Designing an antibody Fv against a TfoX N-terminal domain protein

The surface covered by this antibody lay mostly across the strands and loops of a TfoX N-terminal domain-containing protein from Actinomycetes. It combined methionines, aromatic rings and exposed backbone with several basic side chains and a few acidic ones. All structures and outcomes described here were computed by a model, not measured.

Target sequence: MTYDEGLAQRIRERLGEQPAVTEKRMFGGLAFLLHGNMTVAVSDEEVVVRVGTDGSEQALARPEARPMDFTGRPMRGWVTVSGPALAEDAVLDHWITTAVAFADTLPPK

Starting Fv: VH: QVQLVQSGAEVKKPGASVKVSCKASGYDFDYSDYNWVRQAPRQGLEWMGMINPDDDYTRYAQKFKDRVTMTRDTSTSTVYMELSSLRSEDTAVYYCARFDPGFKGKVSGYWGQGTLVTVSS VL: DIVMTQTPLSLSVTPGQPASISCRSSESVRLNDDNSYLYWYLHKPGQPPQLLIYLASKRASGVPDRFSGSGSGTDFTLKISRVEAEDVGVYYCMQNKEGLWTFGGGTKVEIK

Predicted structure:
């Protein structure tokens, strides 16, 4: 198991039980999809958050966020959020809300 | 396991175009960069460019920018590299490649099997 | 463009002995996150290139621990603690600091 199960459960609870939310193993961890579009994923103790290109500047202004760059370049519209910061419920709530807000702008897959 | 399967070998005349496909299977097609690299006979590896299929973002090496186009088809999980105005020095094996998180968080590098493109009179 | 220079051009190694390959970049490949965006590949005859090391020092999935990478900024080393027959091939360093890949010229490793 390559992701923090407790963190995954906290995310699961915030997304709620609904038919539109599915889970898939991706990126060596667990991804949560809304209408087939990825919103967040847990890998080890970090969270990758889809914020969209327009949301990137605001998201990266927060101290716990850095560009998602596992491919050797920052990926537009994605951020990585540090695990220690996610211990605070308010921080986790912020990022889940942000990810859902962006995912709601996407056509279902 | 992620696999990248490329289209078959091609023989082309100078001045023609070639379009090589790279089909991803297994994991998440949309969320990785796909890079194209070639190796001409007796030469090293040479990067040509990349595409991210999520947002169609592309970057091309300066040497190829006027002749290369990279595209994707999300419905078939396939990326394409098209090289126009072919010359004999474009004879090479063409690879697609991506990085992907592996099990237990370690990064994996995945490469297609390569596509030989031969440009001859 | 960032130029990557590898030394030596070739290396002949007795099985079980160590090998060391150097890679230098014409400018720093380190970004604001303090990672050096430097990668090592092995290209064996008849196979696609295989990723060995990413971000200068991290082993890719499935890569044996006899491979190690070190260095930062502009100066990098790949070490093989005990060369085995399956390690034969051409080793390339590669940088992708801003998403533009540049390969070194390669180092051919042979068993003697």
């Amino acid at each position: 198991m390559t992701y923090d199960e407790g963190l995954a459960q906290r995310i699961r609870e915030r997304l709620g039980e609904q038919p539109a939310v599915t889970e898939k193993r991706m990126f060596g961890g667990l991804a949560f999809l809304l209408h087939g579009n990825m919103t967040v994923a847990v890998s080890d103790e970090e969270v990758v958050v889809r914020v969209g290109t327009d949301g990137s500047e605001q998201a990266l202004a927060r101290p716990e966020a850095r560009p998602m760059d596992f491919t050797g370049r920052p990926m537009r519209g994605w951020v990585t959020v540090s695990g220690p910061a996610l211990a605070e419920d308010a921080v986790l709530d912020h990022w889940i809300t942000t990810a859902v807000a962006f995912a709601d702008t996407l056509p279902p897959k | 396991q992620v696999q990248l399967v490329q289209s078959g070998a091609e023989v082309k005349k100078p001045g023609a175009s070639v379009k090589v496909s790279c089909k991803a299977s297994g994991y998440d097609f949309d969320y990785s960069d796909y890079n194209w690299v070639r190796q001409a006979p007796r030469q090293g590896l040479e990067w040509m460019g990349m595409i991210n299929p999520d947002d169609d973002y592309t970057r091309y090496a300066q040497k190829f920018k006027d002749r290369v186009t990279m595209t994707r088809d999300t419905s078939t999980s396939t990326v394409y590299m098209e090289l126009s105005s072919l010359r004999s020095e474009d004879t090479a094996v063409y690879y697609c490649a991506r990085f992907d998180p592996g099990f237990k968080g370690k990064v994996s590098g995945y490469w297609g099997q390569g596509t030989l493109v031969t440009v001859s009179s | 463009d960032i130029v990557m220079t590898q030394t030596p051009l070739s290396l002949s190694v007795t099985p079980g002995q160590p090998a060391s390959i150097s890679c230098r970049s014409s400018e720093s490949v380190r970004l604001n996150d303090d990672n050096s965006y430097l990668y090592w590949y092995l290209h064996k005859p008849g196979q696609p290139p295989q990723l060995l090391i990413y971000l200068a020092s991290k082993r890719a999935s499935g890569v044996p621990d006899r491979f190690s990478g070190s260095g930062s900024g502009t100066d990098f080393t790949l070490k093989i603690s005990r060369v085995e027959a399956e390690d034969v091939g051409v080793y390339y360093c590669m940088q992708n600091k801003e998403g533009l890949w540049t390969f070194g010229g390669g180092t051919k490793v042979e068993i003697k």

Binder residues are marked HC (heavy chain) or LC (light chain), and unmarked residues belong to the target. Numbering is sequential along each chain. At the start, HC Tyr31 lay against Met26, Phe27, Met38 and Trp78, while HC Asp30, HC Asp33 and HC Asp54 paired with Lys109, Arg73 and Arg50, respectively. Each variant was made from the best design so far, called the parent sequence.

1. Benchmarked against the starting design, LC L31Y/D33S ranked higher for predicted binding. In CDR-L1, LC Leu31 had made no steady contact, whereas the tyrosine rested on Asp69 and Phe70. The serine removed a negative charge that had sat close to Asp69. Added packing and reduced repulsion were both plausible causes, and the swaps were carried forward together.

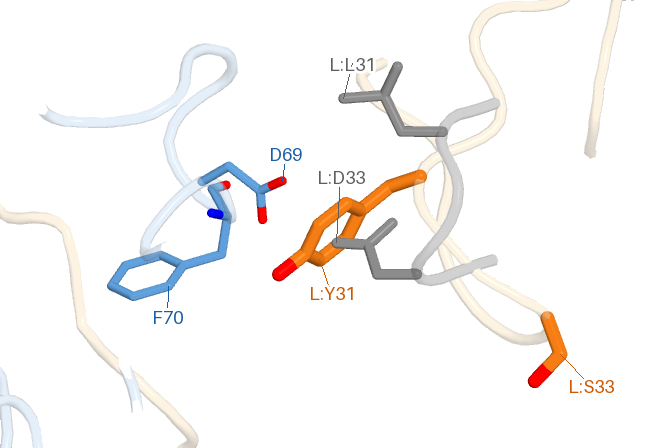
LC L31Y/D33S beside Asp69 and Phe70, with old side chains gray, new ones orange and target residues blue. Dashes in these pictures mark polar contacts in a single prediction; a bond that most other predictions lack is treated as absent in the text.

2. For HC D30T/D55T, the predicted binding verdict was strongly unfavorable. HC Asp30 in CDR-H1 had formed a salt bridge with Lys109, and HC Asp55 in CDR-H2 had grazed Arg76. The variant could not be placed reliably on the target, perhaps because neutral threonines no longer complemented these basic residues.

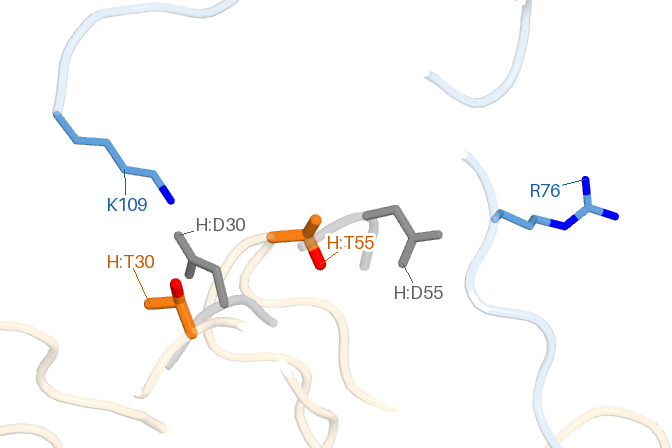
HC D30T/D55T with Arg76 and Lys109.

3. LC L55V was worth a look, because it impaired modelled binding. The CDR-L2 leucine had only brushed Phe70, and the shorter valine made no lasting contact. Elsewhere, HC Tyr31 left Phe27, although HC Asp55 gained a salt bridge with Arg76. These mixed changes did not clearly explain the decline.

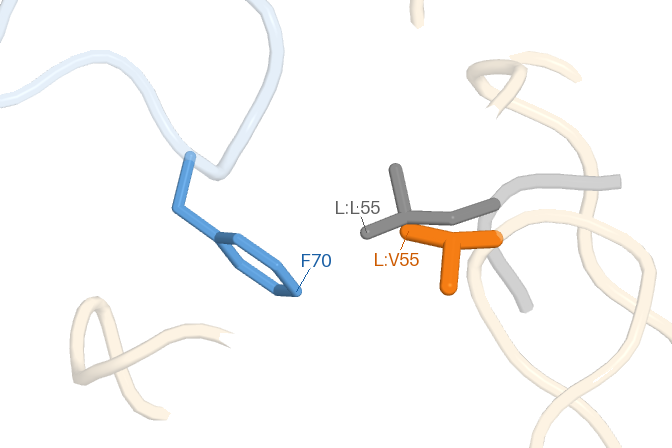
LC L55V near Phe70.

4. Compared with the parent sequence, HC F99L ranked higher for predicted binding. This CDR-H3 phenylalanine no longer had a steady contact in the parent, and leucine only skimmed Thr71, so the benefit was probably indirect. CDR-H1 traded contacts with Met26 and the Met38 backbone for others, including salt bridges from HC Asp28 to Lys109 and HC Asp30 to Arg50. The swap was kept.

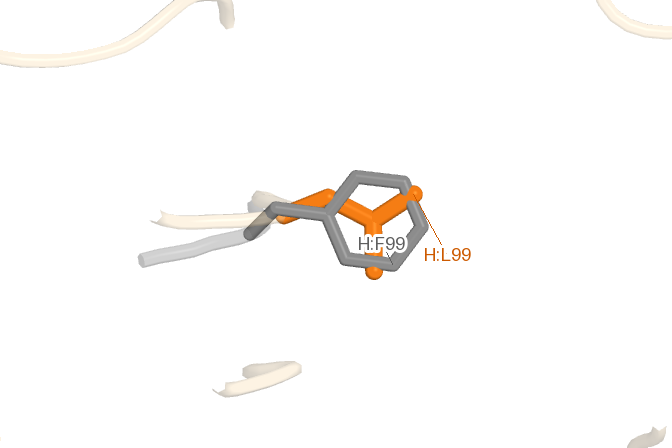
HC F99L, with no target residue near enough to be drawn.

5. Looking at HC D54W/G102V, the computed verdict on binding was strongly unfavorable. HC Asp54 in CDR-H2 had paired with Arg50, while HC Gly102 in CDR-H3 had lightly touched Phe27 and Phe70. No dependable binding geometry emerged. Replacing a charge partner with a bulky indole may have been costly, as may restricting the loop with a branched valine.

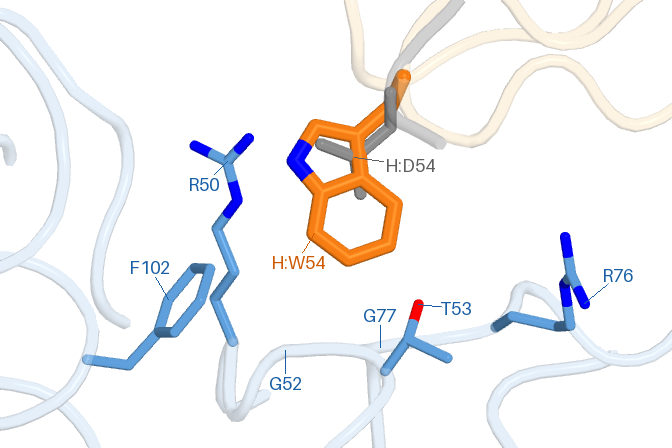
HC D54W among Arg50, Thr53, Arg76 and their neighbors.

6. HC D55N/F103I deserved attention, because it severely impaired predicted binding. In the parent, HC Asp55 had a salt bridge with Arg76, and HC Phe103 in CDR-H3 covered a broad patch including Phe27, Ala41, Val42 and Val48. The variant had no trustworthy placement. Asparagine lacks the charge and isoleucine the flat ring, so either loss could have been responsible.

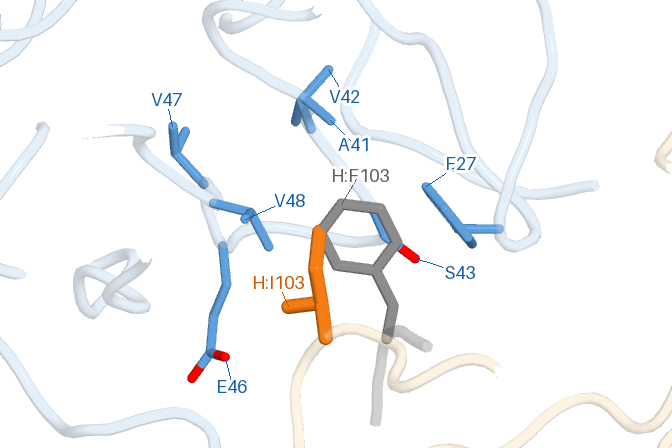
HC F103I at the patch around Phe27, Ala41, Val42 and Val48.

7. Benchmarked against the parent sequence, HC S32H/G105L ranked higher for modelled binding. HC Gly105 in CDR-H3 had scarcely reached Phe70, whereas leucine laid a hydrophobic side chain against the ring. Neither serine nor histidine at HC position 32 held a contact, but nearby HC Tyr31 regained its hydrogen bond to the Met38 backbone. The leucine offered the more direct explanation, though histidine may have helped indirectly. Both were carried forward.

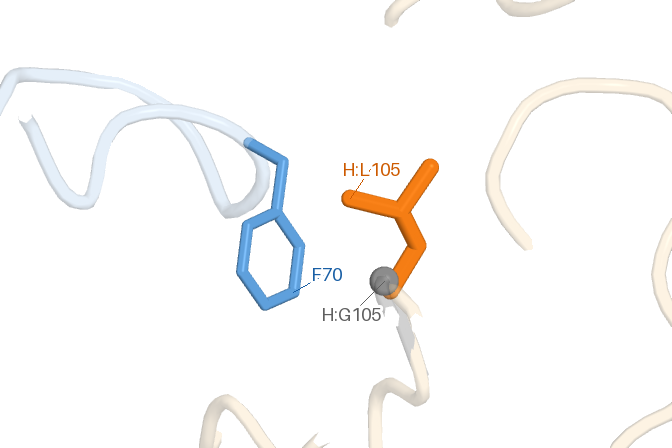
HC G105L next to Phe70.

8. For HC D30F/Y31N, the predicted verdict was heavily unfavorable. HC Asp30 had bridged to Arg50 and Lys109, and phenylalanine engaged neither. HC Tyr31 had nestled among Met26, Met38, Arg50 and Trp78, whereas the small, polar asparagine made only glancing contacts. HC Phe103 also lost its hold on Phe27, suggesting that the disruption spread beyond CDR-H1.

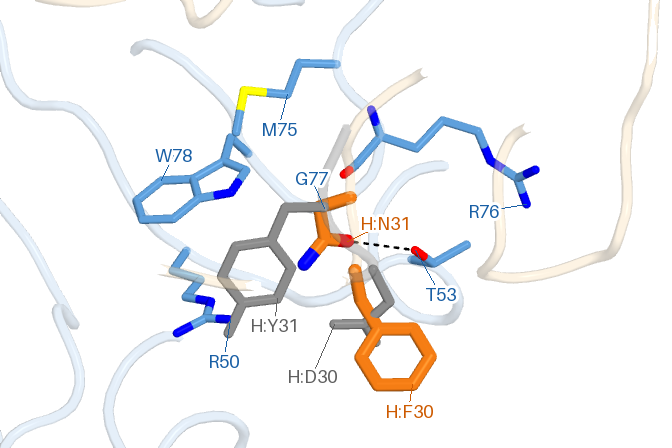
HC D30F/Y31N with Arg50, Met75, Arg76 and Trp78.

9. HC Y31W/F103Y with LC Y37R was worth examining, because it sharply weakened predicted binding. HC Trp31 stayed on the methionine-rich patch but lacked the hydrogen bond to Met38. HC Tyr103 left the phenylalanine's site for Thr2 and Asp44, possibly because that largely nonpolar site could not accommodate a hydroxyl. LC Arg37 added backbone hydrogen bonds but gave up the tyrosine's packing against Phe70. No single swap could be blamed.

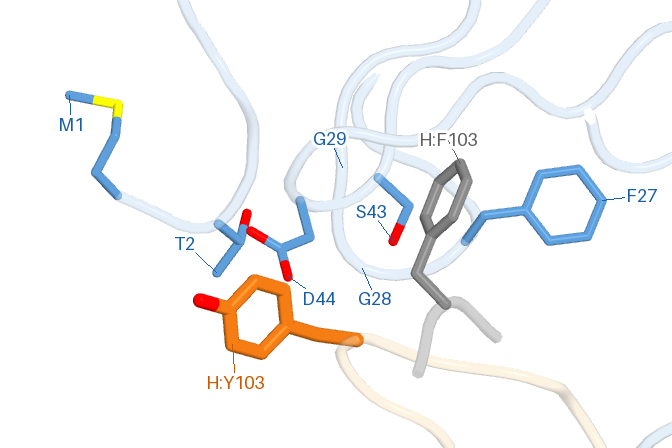
HC F103Y with Thr2, Phe27, Ser43 and Asp44.

10. Set against the parent sequence, HC P101Y with LC R30L ranked about equally for predicted binding. In CDR-H3, tyrosine kept the proline's contacts with Phe70 and Thr71 and added a hydrogen bond to the Thr71 backbone, but lost Met68 and Met75. Gains and losses may have cancelled. LC position 30 had no steady contact either way, and the parent was retained.

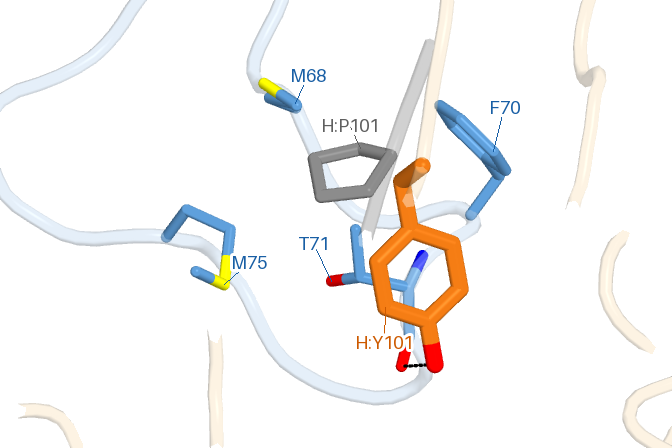
HC P101Y among Met68, Phe70, Thr71 and Met75.

11. Looking at HC D30E with LC Y31V, the modelled binding verdict was unfavorable. Glutamate kept the salt bridge to Lys109 but not the one to Arg50, which suggested that length mattered as well as charge. LC Val31 lost the tyrosine's hydrogen bond to Asp69 and its packing against Asp69 and Phe70. Either swap could have caused the drop.

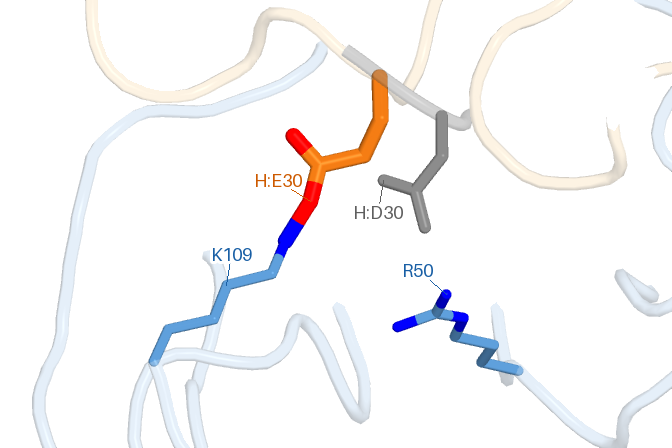
HC D30E with Arg50 and Lys109.

12. HC Y31V/V107T merited a look, because it impaired predicted binding. HC Val31 still reached Met26 and Trp78 and picked up Phe27, but lost Arg50 and Met38, having no hydroxyl for the backbone hydrogen bond. In CDR-H3, HC Val107 had leaned on Phe70 and Thr71, while the similarly sized but more polar threonine held neither. Both losses probably counted.

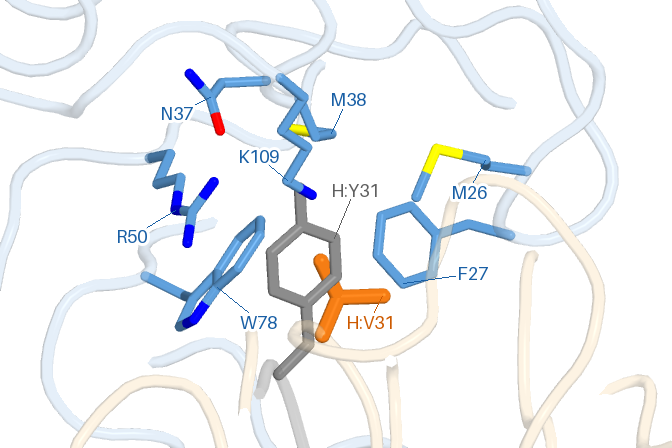
HC Y31V with Met26, Phe27, Met38 and Trp78.

13. Benchmarked against the parent sequence, LC Y31I/N96K ranked far lower for computed binding. Like leucine and valine before it, LC Ile31 failed to engage Asp69 or Phe70. LC Lys96 in CDR-L3 preserved the asparagine's hydrogen bond to the Thr71 backbone, but the binder shifted on the target, and HC Pro101 lost Met68 and Met75. The longer, charged lysine may have compounded the loss of the ring.

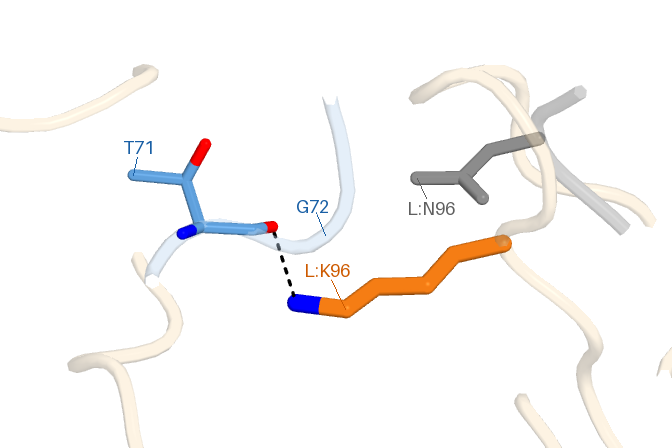
LC N96K beside Thr71 and Gly72.

14. For HC Y27M/Y31K/D33G, the predicted binding verdict was strongly unfavorable. HC Tyr27 had covered Lys24, Met26 and Leu33, HC Tyr31 had occupied the site by Met38 and Trp78, and HC Asp33 had paired with Arg73. The complex could no longer be modelled with confidence. Stripping CDR-H1 of these rings and an acid, while adding positive charge near basic residues, probably spoiled the fit.

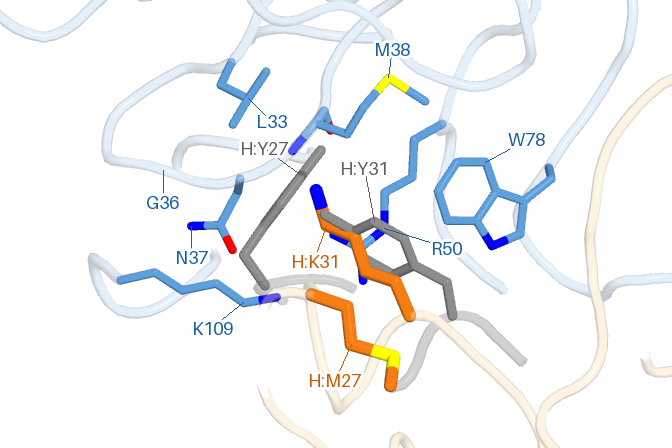
HC Y27M/Y31K with Leu33, Met38, Arg50, Trp78 and Lys109.

15. HC P101Y/G102D with LC D34G was worth a look, because it improved predicted binding. HC Tyr101 again hydrogen-bonded to the Thr71 backbone, and HC Asp102 settled against Phe27 and Gly28, where glycine had offered little contact. HC Phe103 gained Phe70, while LC position 34 had no steady contact before or after. Since the earlier variant containing HC P101Y had been neutral, the gain may have come from the other swaps or from the combination. All were kept.

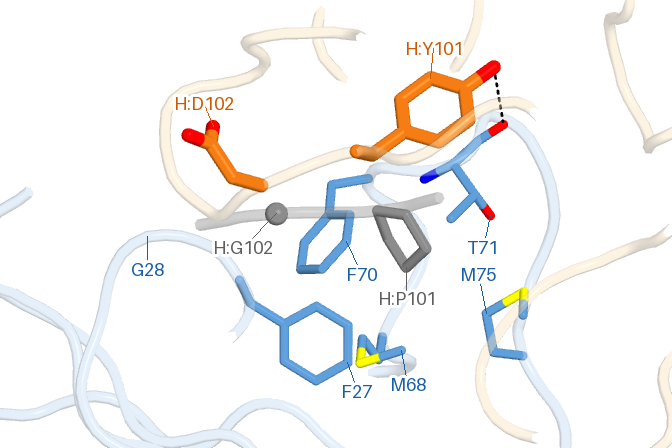
HC P101Y/G102D with Phe27, Gly28, Phe70 and Thr71.

Variant 15 was the best design overall, carrying HC S32H/F99L/P101Y/G102D/G105L and LC L31Y/D33S/D34G. It ranked far above the start for predicted binding, and its interface was modelled with confidence.

Final Fv: VH: QVQLVQSGAEVKKPGASVKVSCKASGYDFDYHDYNWVRQAPRQGLEWMGMINPDDDYTRYAQKFKDRVTMTRDTSTSTVYMELSSLRSEDTAVYYCARLDYDFKLKVSGYWGQGTLVTVSS VL: DIVMTQTPLSLSVTPGQPASISCRSSESVRYNSGNSYLYWYLHKPGQPPQLLIYLASKRASGVPDRFSGSGSGTDFTLKISRVEAEDVGVYYCMQNKEGLWTFGGGTKVEIK

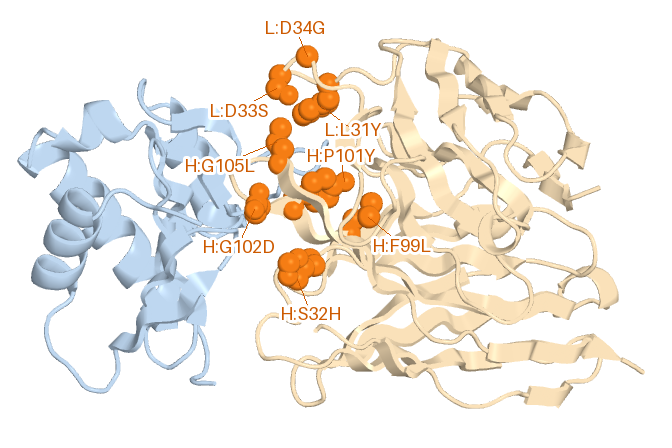
The final complex, with the target pale blue, the binder pale orange and side chains that differ from the start as orange spheres.

The predictions favored aromatic side chains at the main packing sites: tyrosine at HC 31 to cover Met26, Met38 and Trp78 and bond to backbone, phenylalanine at HC 103 for the patch around Phe27 and Val48, and tyrosine at LC 31 beside Asp69. Around Phe70, the best design used HC Leu105, HC Tyr101 and LC Tyr37, with HC Asp102 against Phe27 and Gly28. Leucine was preferred to phenylalanine at HC 99, despite little direct contact. Aspartates at HC 30, 33, 54 and 55 matched Lys109, Arg73, Arg50 and Arg76, respectively.

The predictions disfavored variants that replaced those aspartates, shortened LC Leu55, or exchanged HC Tyr31, HC Phe103 or LC Tyr31, in some cases even for close chemical relatives. An acid at LC 33, near Asp69, also seemed best avoided. Because most swaps were tried in groups, these preferences were better supported as a pattern than position by position.